How a nanobody can hold a greasy patch ringed by polar loops on LAMTOR5

The chemical problem here is a mixed surface. One part is greasy, built from a proline, an alanine, an isoleucine and a methionine. Beside it run loops rich in serine and glycine, which offer little side chain to grip but plenty of backbone. A lysine and an aspartate add charge nearby. A binder has to bury the first part without leaving the polar groups of the second unsatisfied.

The target is LAMTOR5, a subunit of the Ragulator complex, which helps anchor nutrient signalling at the lysosome. The binder is a nanobody, a single antibody domain with three variable loops, CDR1 to CDR3. Every structure and every outcome described here is computed; nobody has made these proteins or measured their binding.

Target, LAMTOR5: MESTLEQHLDDTMKNPAIIGVLCTDQQGHILGCRGSLSDEHGGVVSVLARQAASLTKDPTDSPTVCLESDSGNILVRAHGTITVAVHKMSS
Starting nanobody: DVQLVESGGGSVQAGGSLRLSCAASGRTSSIKIMAWFRQAPGKEREFVVAIRLSDDATSYADSVKGRFTISVDNAKDTVYLQMNSLKPEDTAVYYCAALSARGNYKNSKRYWGLGTQVTVSS

Predicted starting complex, target first:
């Protein structure tokens, strides 16, 4: 289980446009991270994904939240019980 | 701070080639990614190619694969875009971009060049 998640994190970081990745559970507990995203971001990331999901009637339709700033973009999306955030150059 | 200066733009007939350069200056040691974007008149800016400086990994937009090649110099502060088999639809302003980072997200910053015009006539 943890080795499969670690493989997913490593695979995500293979994309040269990504410099950070973070996975949390539904409560914002860190399941794993790499690069520019870390433990301190878990709570905010999980809340953003949860609030965005409330905008849809279909529980299988998880929206992506894109935070654009001078620091690049953070894309946040819930995937079932896991929330994933990536820090990248573009959306 | 990082400054990016593009050069090498111009006009060329379809089927021709151009080589763009982007020189980075300033705090270049913090740059993690260099990239090219382009914007045609009336269109949104679109991704063309990126290179991660730590391992030279590259990712190309499907529309340019096989025709465009990104490379960097040994000091990794100048990036090049070799554009071959140019088509009229490649006509755009080409922007160099860099994403710098020193540790976490709050110390990250994205920089843009001023752009260089590429015009491909049929």

Residues are numbered straight along each chain as shown. In the starting model, CDR1 and CDR2 cover the target's M13 to I19 stretch and M89, while CDR3 runs along S36, the D70 to G72 loop and M89. Each trial changes the reference, meaning the best design so far, and replaces it only if the prediction improves.

Trial 1 is I51R, in CDR2. I51 has no steady contact with the target in the model, so this mutation puts a long, positive side chain where a greasy one sat idle. The predicted affinity is essentially unchanged, and the starting design remains the reference. R51 finds no steady contact either, which fits the flat result.

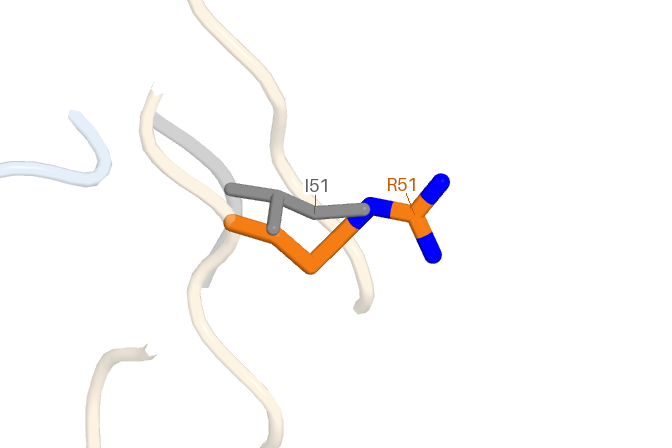
I51R, with the old side chain in gray and the new one in orange; target residues are blue in these views, but none is close enough to be drawn here. Only one of the repeated predictions is pictured each time, with dashes for its possible hydrogen bonds; the text follows the consensus of the predictions, so the two can differ.

Trial 2 pairs two CDR3 mutations, S108V and R110E. S108 sits against the target's S71 and hydrogen-bonds to it through its own backbone. R110 shares a backbone-backbone hydrogen bond with D70, and its side chain reaches N73 and the backbone of M89. The double mutant is a better predicted binder and becomes the reference. V108 now lies against I19, S71 and H87, while E110 keeps the D70 pairing and hydrogen-bonds to S90. The binder's R45 also gains contact with S91, though I33 loses A17 and I19. Valine probably suits the greasy side of this spot, but the two mutations can't be credited separately.

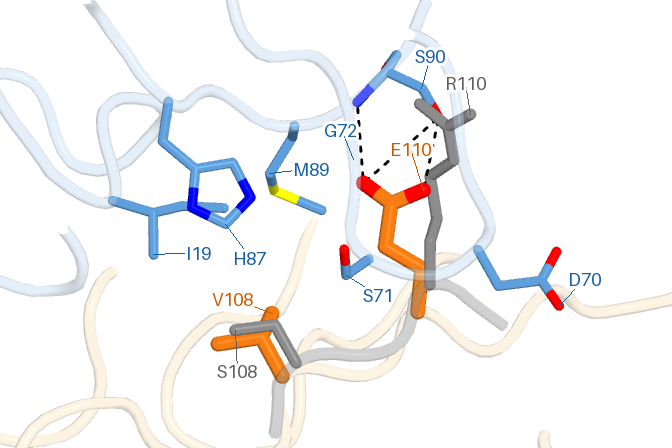
S108V and R110E, with target residues I19, D70, S71, G72, H87, M89 and S90.

Trial 3 makes small changes at the same two places, V108L and E110D. One adds a carbon to the side chain that touches I19, S71 and H87; the other removes one from the side chain that reaches S90. The modelled interface deteriorates badly, to the point that no binding pose can be trusted, and the reference stays. A shorter acid may fall short of S90, and a bulkier leucine may not fit, but the pair leaves the cause open.

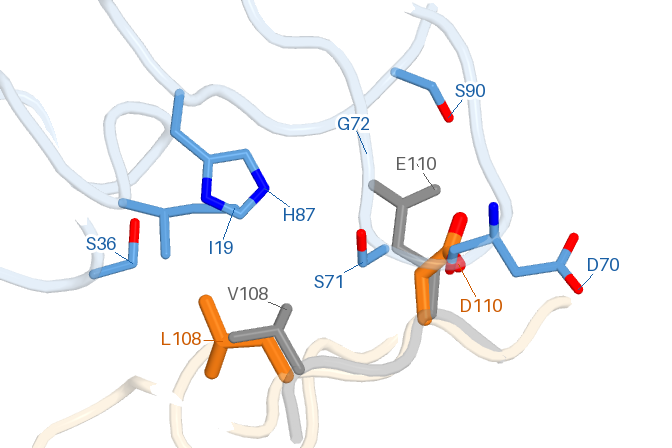
E110D and V108L, laid onto the earlier design's pose, with I19, S36, D70, S71, G72, H87 and S90 of the target.

Trial 4 moves to CDR1 with I33L and A35T. Both old residues rest against the target's M89. This pair is a far poorer predicted binder, again without a dependable pose, so it is set aside. Threonine brings a polar hydroxyl and extra bulk to a greasy contact, a plausible source of trouble, although leucine's share is unknown.

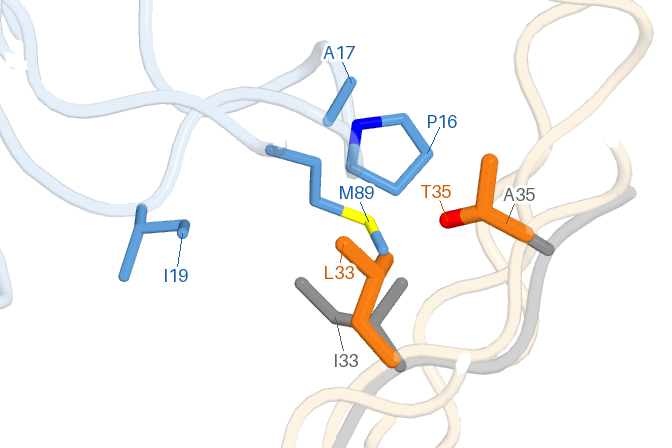
I33L and A35T, laid onto the earlier design's pose, near P16, A17, I19 and M89 of the target.

Trial 5 is S59R, in CDR2, where the small S59 touches the target's P16. In silico the mutant runs level with the reference, which is kept. R59 still covers P16 and adds N15. The longer side chain evidently finds room, but the extra contact brings no visible gain by itself.

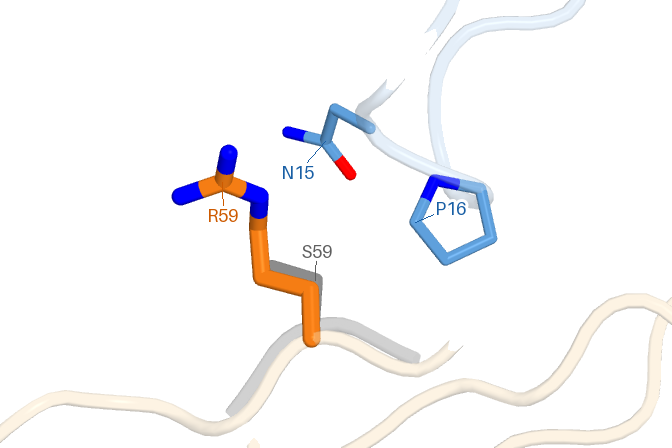
S59R beside the target's N15 and P16.

Trial 6 combines R52E in CDR2 with Y105M and K109I in CDR3. R52 hydrogen-bonds to the backbone of M13, Y105 lies against I19 and S36, and K109 forms a salt bridge with D70. The triple mutant is expected to reduce affinity severely, and its pose can't be relied on. The reference holds. K109I removes the positive partner of D70, and R52E reverses a charge close to the target's K14; either could hurt, as could the loss of the tyrosine.

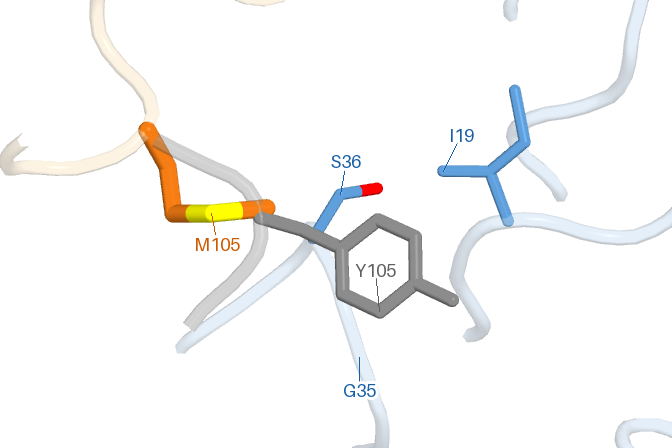
Y105M, laid onto the earlier design's pose, with I19, G35 and S36 of the target.

Trial 7 is L99V, in CDR3. L99 sits against the target's I19 and M89, in the greasy part of the site. The shorter side chain outperforms the reference in silico and takes its place. V99 keeps both contacts, and I33 now touches P16. Perhaps the smaller residue lets the neighbours settle more closely, since the greasy character itself hasn't changed.

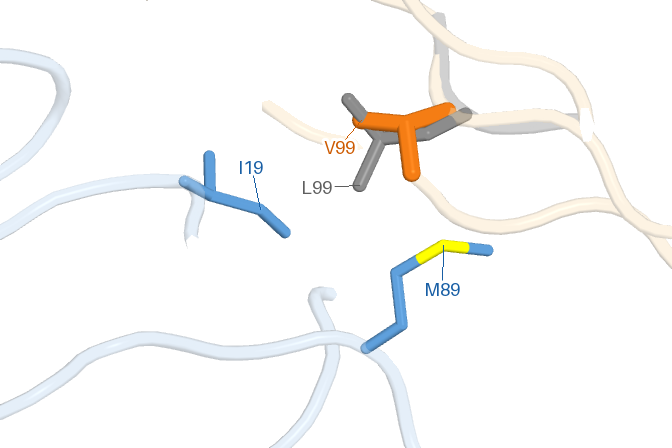
L99V between the target's I19 and M89.

Trial 8 brings together I33T, S59L and V108P. In the current model I33 touches P16, S59 touches N15 and P16, and V108 covers I19, S71 and H87. The prediction barely moves, so the reference is unchanged. T33 only grazes P16 and M89, L59 keeps P16, and P108 exchanges S71 for S36. R52 gains a hydrogen bond to the backbone of N15, while the framework residue F47 loses A17. Gains and losses may simply cancel, and the individual effects stay hidden.

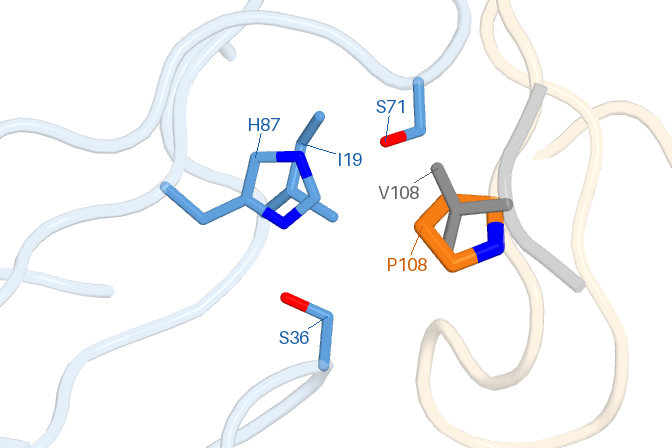
V108P with the target's I19, S36, S71 and H87.

Trial 9 is A57V in CDR2 with Y105F in CDR3. A57 makes only light contact with K14 and P16, while Y105 lies against I19, G35 and S36. The pair underperforms heavily in silico, with no credible pose, and isn't adopted. Phenylalanine keeps the ring but drops the hydroxyl, so the polar end of Y105 may matter beside S36. The added bulk at 57 is an equally open suspect.

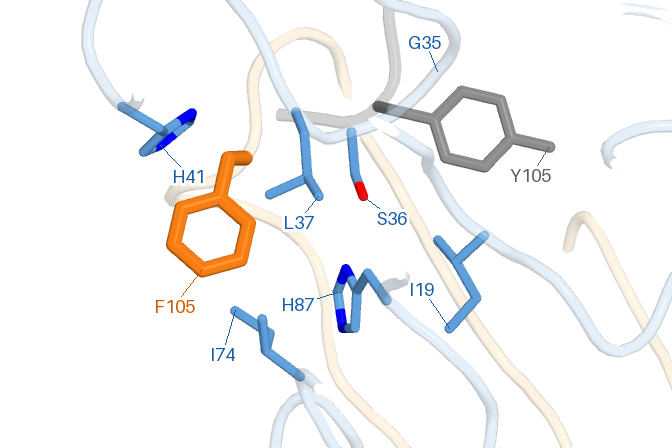
Y105F, laid onto the earlier design's pose, with I19, G35, S36, L37, H41, I74 and H87 of the target.

Trial 10 joins A50S, Y105D and V108L. A50 rests on P16, Y105 on I19, G35 and S36, and V108 on I19, S71 and H87. The modelled interface deteriorates sharply and loses any reliable arrangement; the reference survives. Aspartate gives up the aromatic ring and places a charge near I19, a likely liability, but three mutations share the blame.

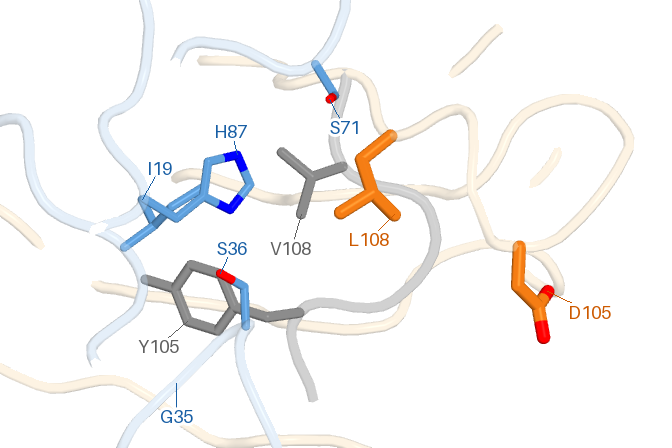
V108L and Y105D, with I19, G35, S36, S71 and H87 of the target.

Trial 11 returns to I51R, now in a reference that carries V99, V108 and E110. Here I51 just grazes P16. This time the mutant is the better predicted binder and becomes the new reference. R51 makes the same slight contact with P16, so the contacts don't explain the gain. What they do show is that one mutation can score differently in two backgrounds.

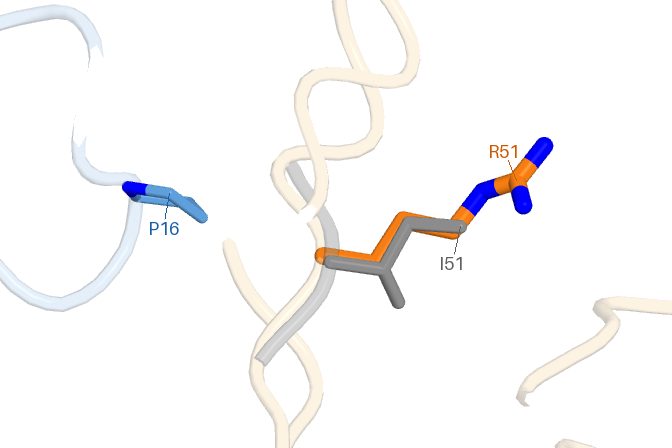
I51R beside the target's P16.

Trial 12 is Y105E alone. The tyrosine covers I19, G35 and S36. The mutant is a poorer predicted binder, though the fall is less drastic than several before it, and the reference remains. E105 grazes G35 and S36 and loses I19. A charged chain without a ring is a weak substitute beside an isoleucine, and this time no second mutation clouds the reading.

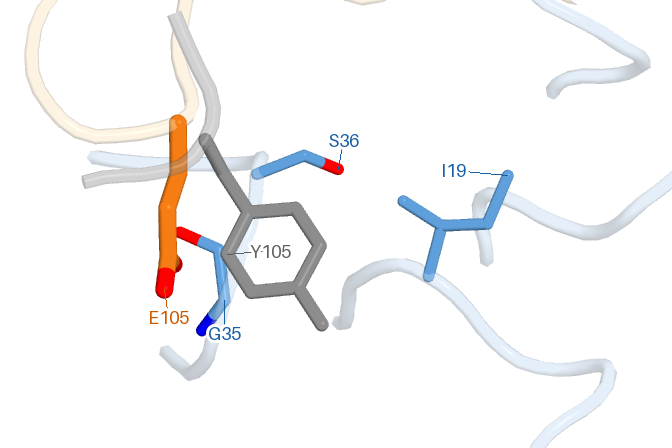
Y105E near the target's I19, G35 and S36.

Trial 13 is R52W, also alone. R52 hydrogen-bonds to the backbone of M13 and lies against P16. Tryptophan is expected to reduce affinity drastically; the model offers no pose worth trusting, and R52 stays. The large ring system can't replace arginine's charge, and its bulk may not fit here.

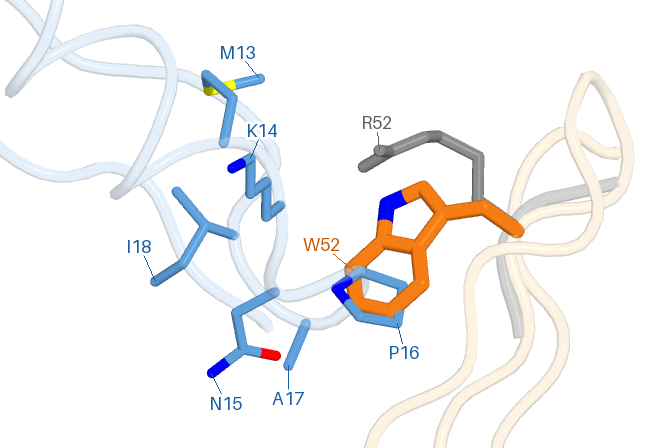
R52W, laid onto the earlier design's pose, with M13, K14, N15, P16, A17 and I18 of the target.

Trial 14 combines A50T, V99F and Y105S. A50 touches P16 and A17, V99 touches I19 and M89, and Y105 covers I19, G35 and S36. The result is a much poorer predicted binder with no settled pose, and the reference carries on. Serine strips away the tyrosine ring, while threonine and phenylalanine both add bulk. Any of these could be responsible.

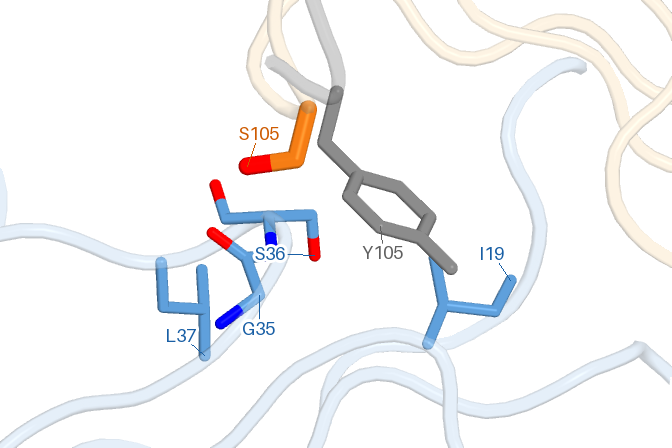
Y105S, laid onto the earlier design's pose, with I19, G35, S36 and L37 of the target.

Trial 15 is V108S, which restores the starting residue at a position where valine meets I19, S71 and H87. On its own, this mutation makes the modelled interface far worse, so valine is retained. S108 recovers its backbone hydrogen bond to S71 but loses the contacts with I19 and H87. The likely lesson is that the greasy side chain is worth more here than that one hydrogen bond.

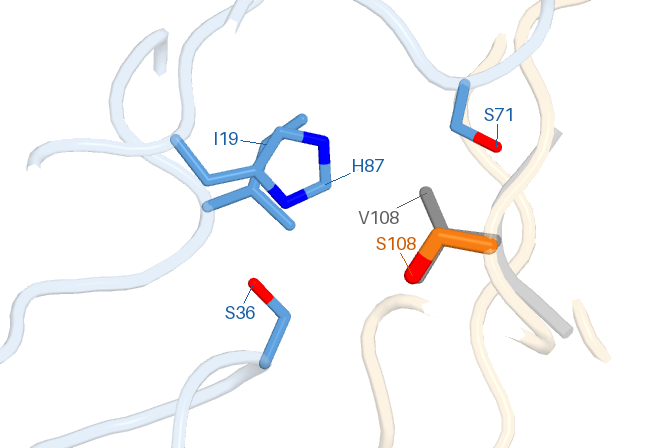
V108S with the target's I19, S36, S71 and H87.

Trial 16 is K109R, swapping one positive side chain for another next to D70. Predicted affinity holds steady, and the reference keeps its lysine. R109 lies against D70 just as K109 does, consistent with positive charge being what the position asks for.

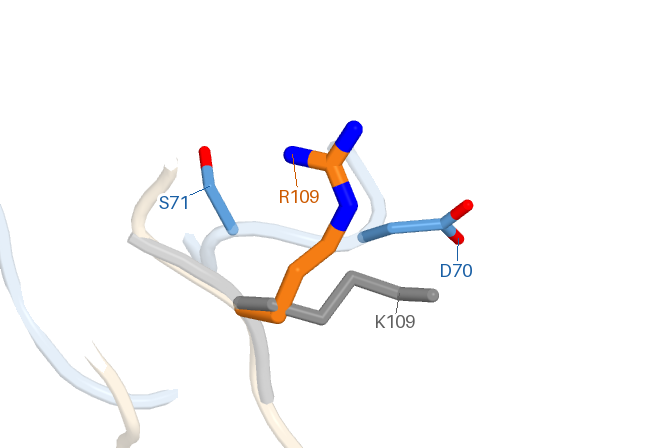
K109R beside the target's D70 and S71.

Trial 17 gathers I33L, R51G and A57V. I33 touches P16, while R51 and A57 make only light contacts, R51 with P16 and A57 with K14 and P16. Together they are predicted to bind far less well, without a usable pose, and the reference is untouched. Such slight contacts hardly account for so large a drop, and the mutations can't be separated.

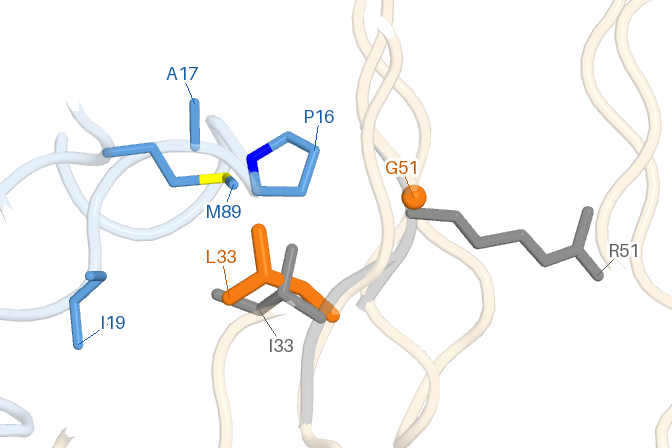
I33L and R51G, with P16, A17, I19 and M89 of the target.

Trial 18 sets R52W beside V99L and E110S. R52 holds the backbone of M13, V99 touches I19 and M89, and E110 pairs with the backbone of D70 and hydrogen-bonds to S90. The triple mutant falls far behind in silico and has no convincing pose, so the reference continues. R52W alone did similar damage, which may be explanation enough; the other two mutations remain unjudged.

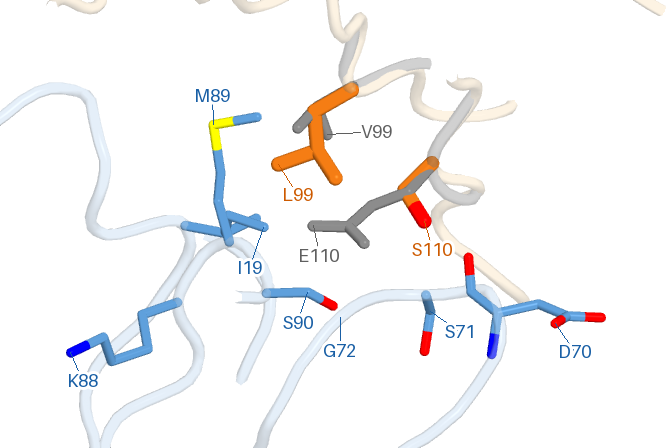
E110S and V99L, laid onto the earlier design's pose, with I19, D70, S71, G72, K88, M89 and S90 of the target.

Trial 19 combines S59R, S100A and E110Q. S59 touches P16, S100 has no steady contact, and E110 pairs with D70 through the backbone while its side chain hydrogen-bonds to S90. The trio is expected to enhance affinity and becomes the reference. R59 adds N15, A100 still touches nothing steadily, and Q110 keeps its hydrogen bonds to D70 and S90. The framework residue W112 also reaches S91. Glutamine may help by removing a negative charge near D70, but the gain belongs to the set.

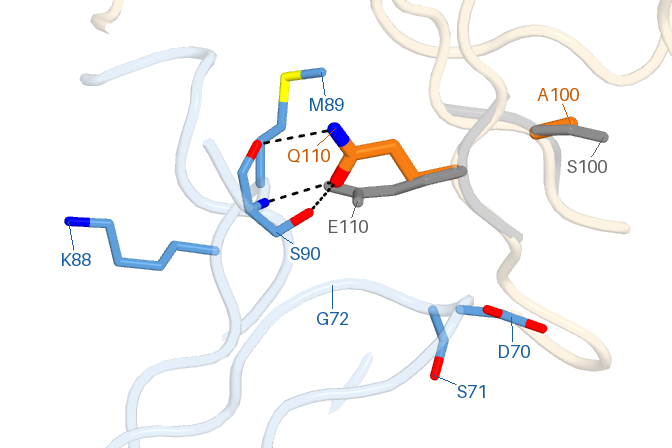
E110Q and S100A, with D70, S71, G72, K88, M89 and S90 of the target.

That last reference is the best design overall, and it is predicted to be a far better binder than the starting nanobody. It carries I51R, S59R, L99V, S100A, S108V and R110Q.

Final nanobody: DVQLVESGGGSVQAGGSLRLSCAASGRTSSIKIMAWFRQAPGKEREFVVARRLSDDATRYADSVKGRFTISVDNAKDTVYLQMNSLKPEDTAVYYCAAVAARGNYKNVKQYWGLGTQVTVSS

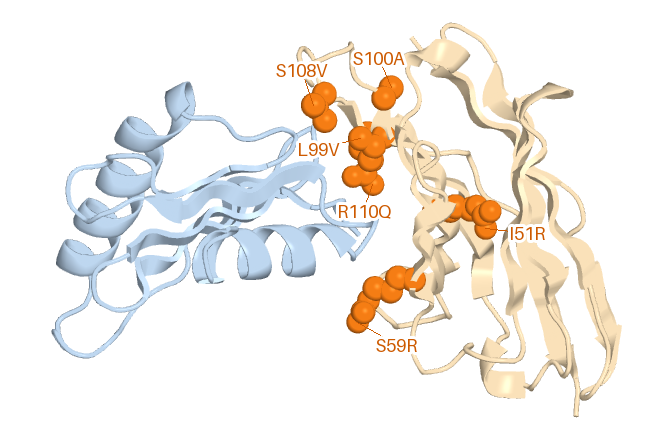
The whole final complex, with the target in pale blue, the binder in pale orange, and the side chains that differ from the start as orange spheres.

So what does this target want from a binder? The predictions favor small, greasy side chains against its greasy patch. V108, facing I19 and H87, has the clearest support, because serine alone is much worse there. Proline is tolerated in a combination, while leucine appears only in combinations that fail. At 99, valine beats leucine against I19 and M89. A35 and A50 fit M89 and the P16 to A17 stretch, and the larger or more polar replacements appear only in failing sets.

Y105 should stay a tyrosine. Glutamate alone weakens the prediction, and none of the other substitutes appears in a successful design. R52 is best left as arginine, holding the backbone of M13, since tryptophan alone is ruinous. Position 109 favors a positive charge beside D70, with lysine and arginine equivalent.

Position 110 favors a side chain that can hydrogen-bond to S90. Glutamate and glutamine both appear in improved designs, though always alongside other mutations. Arginine at 59 is harmless alone and part of the final gain, while arginine at 51 helps only in the later background, for reasons the contacts don't reveal.

The things to avoid are polar or charged replacements where the binder meets I19, bulk at 52, and the assumption that a mutation judged once has been judged for every background.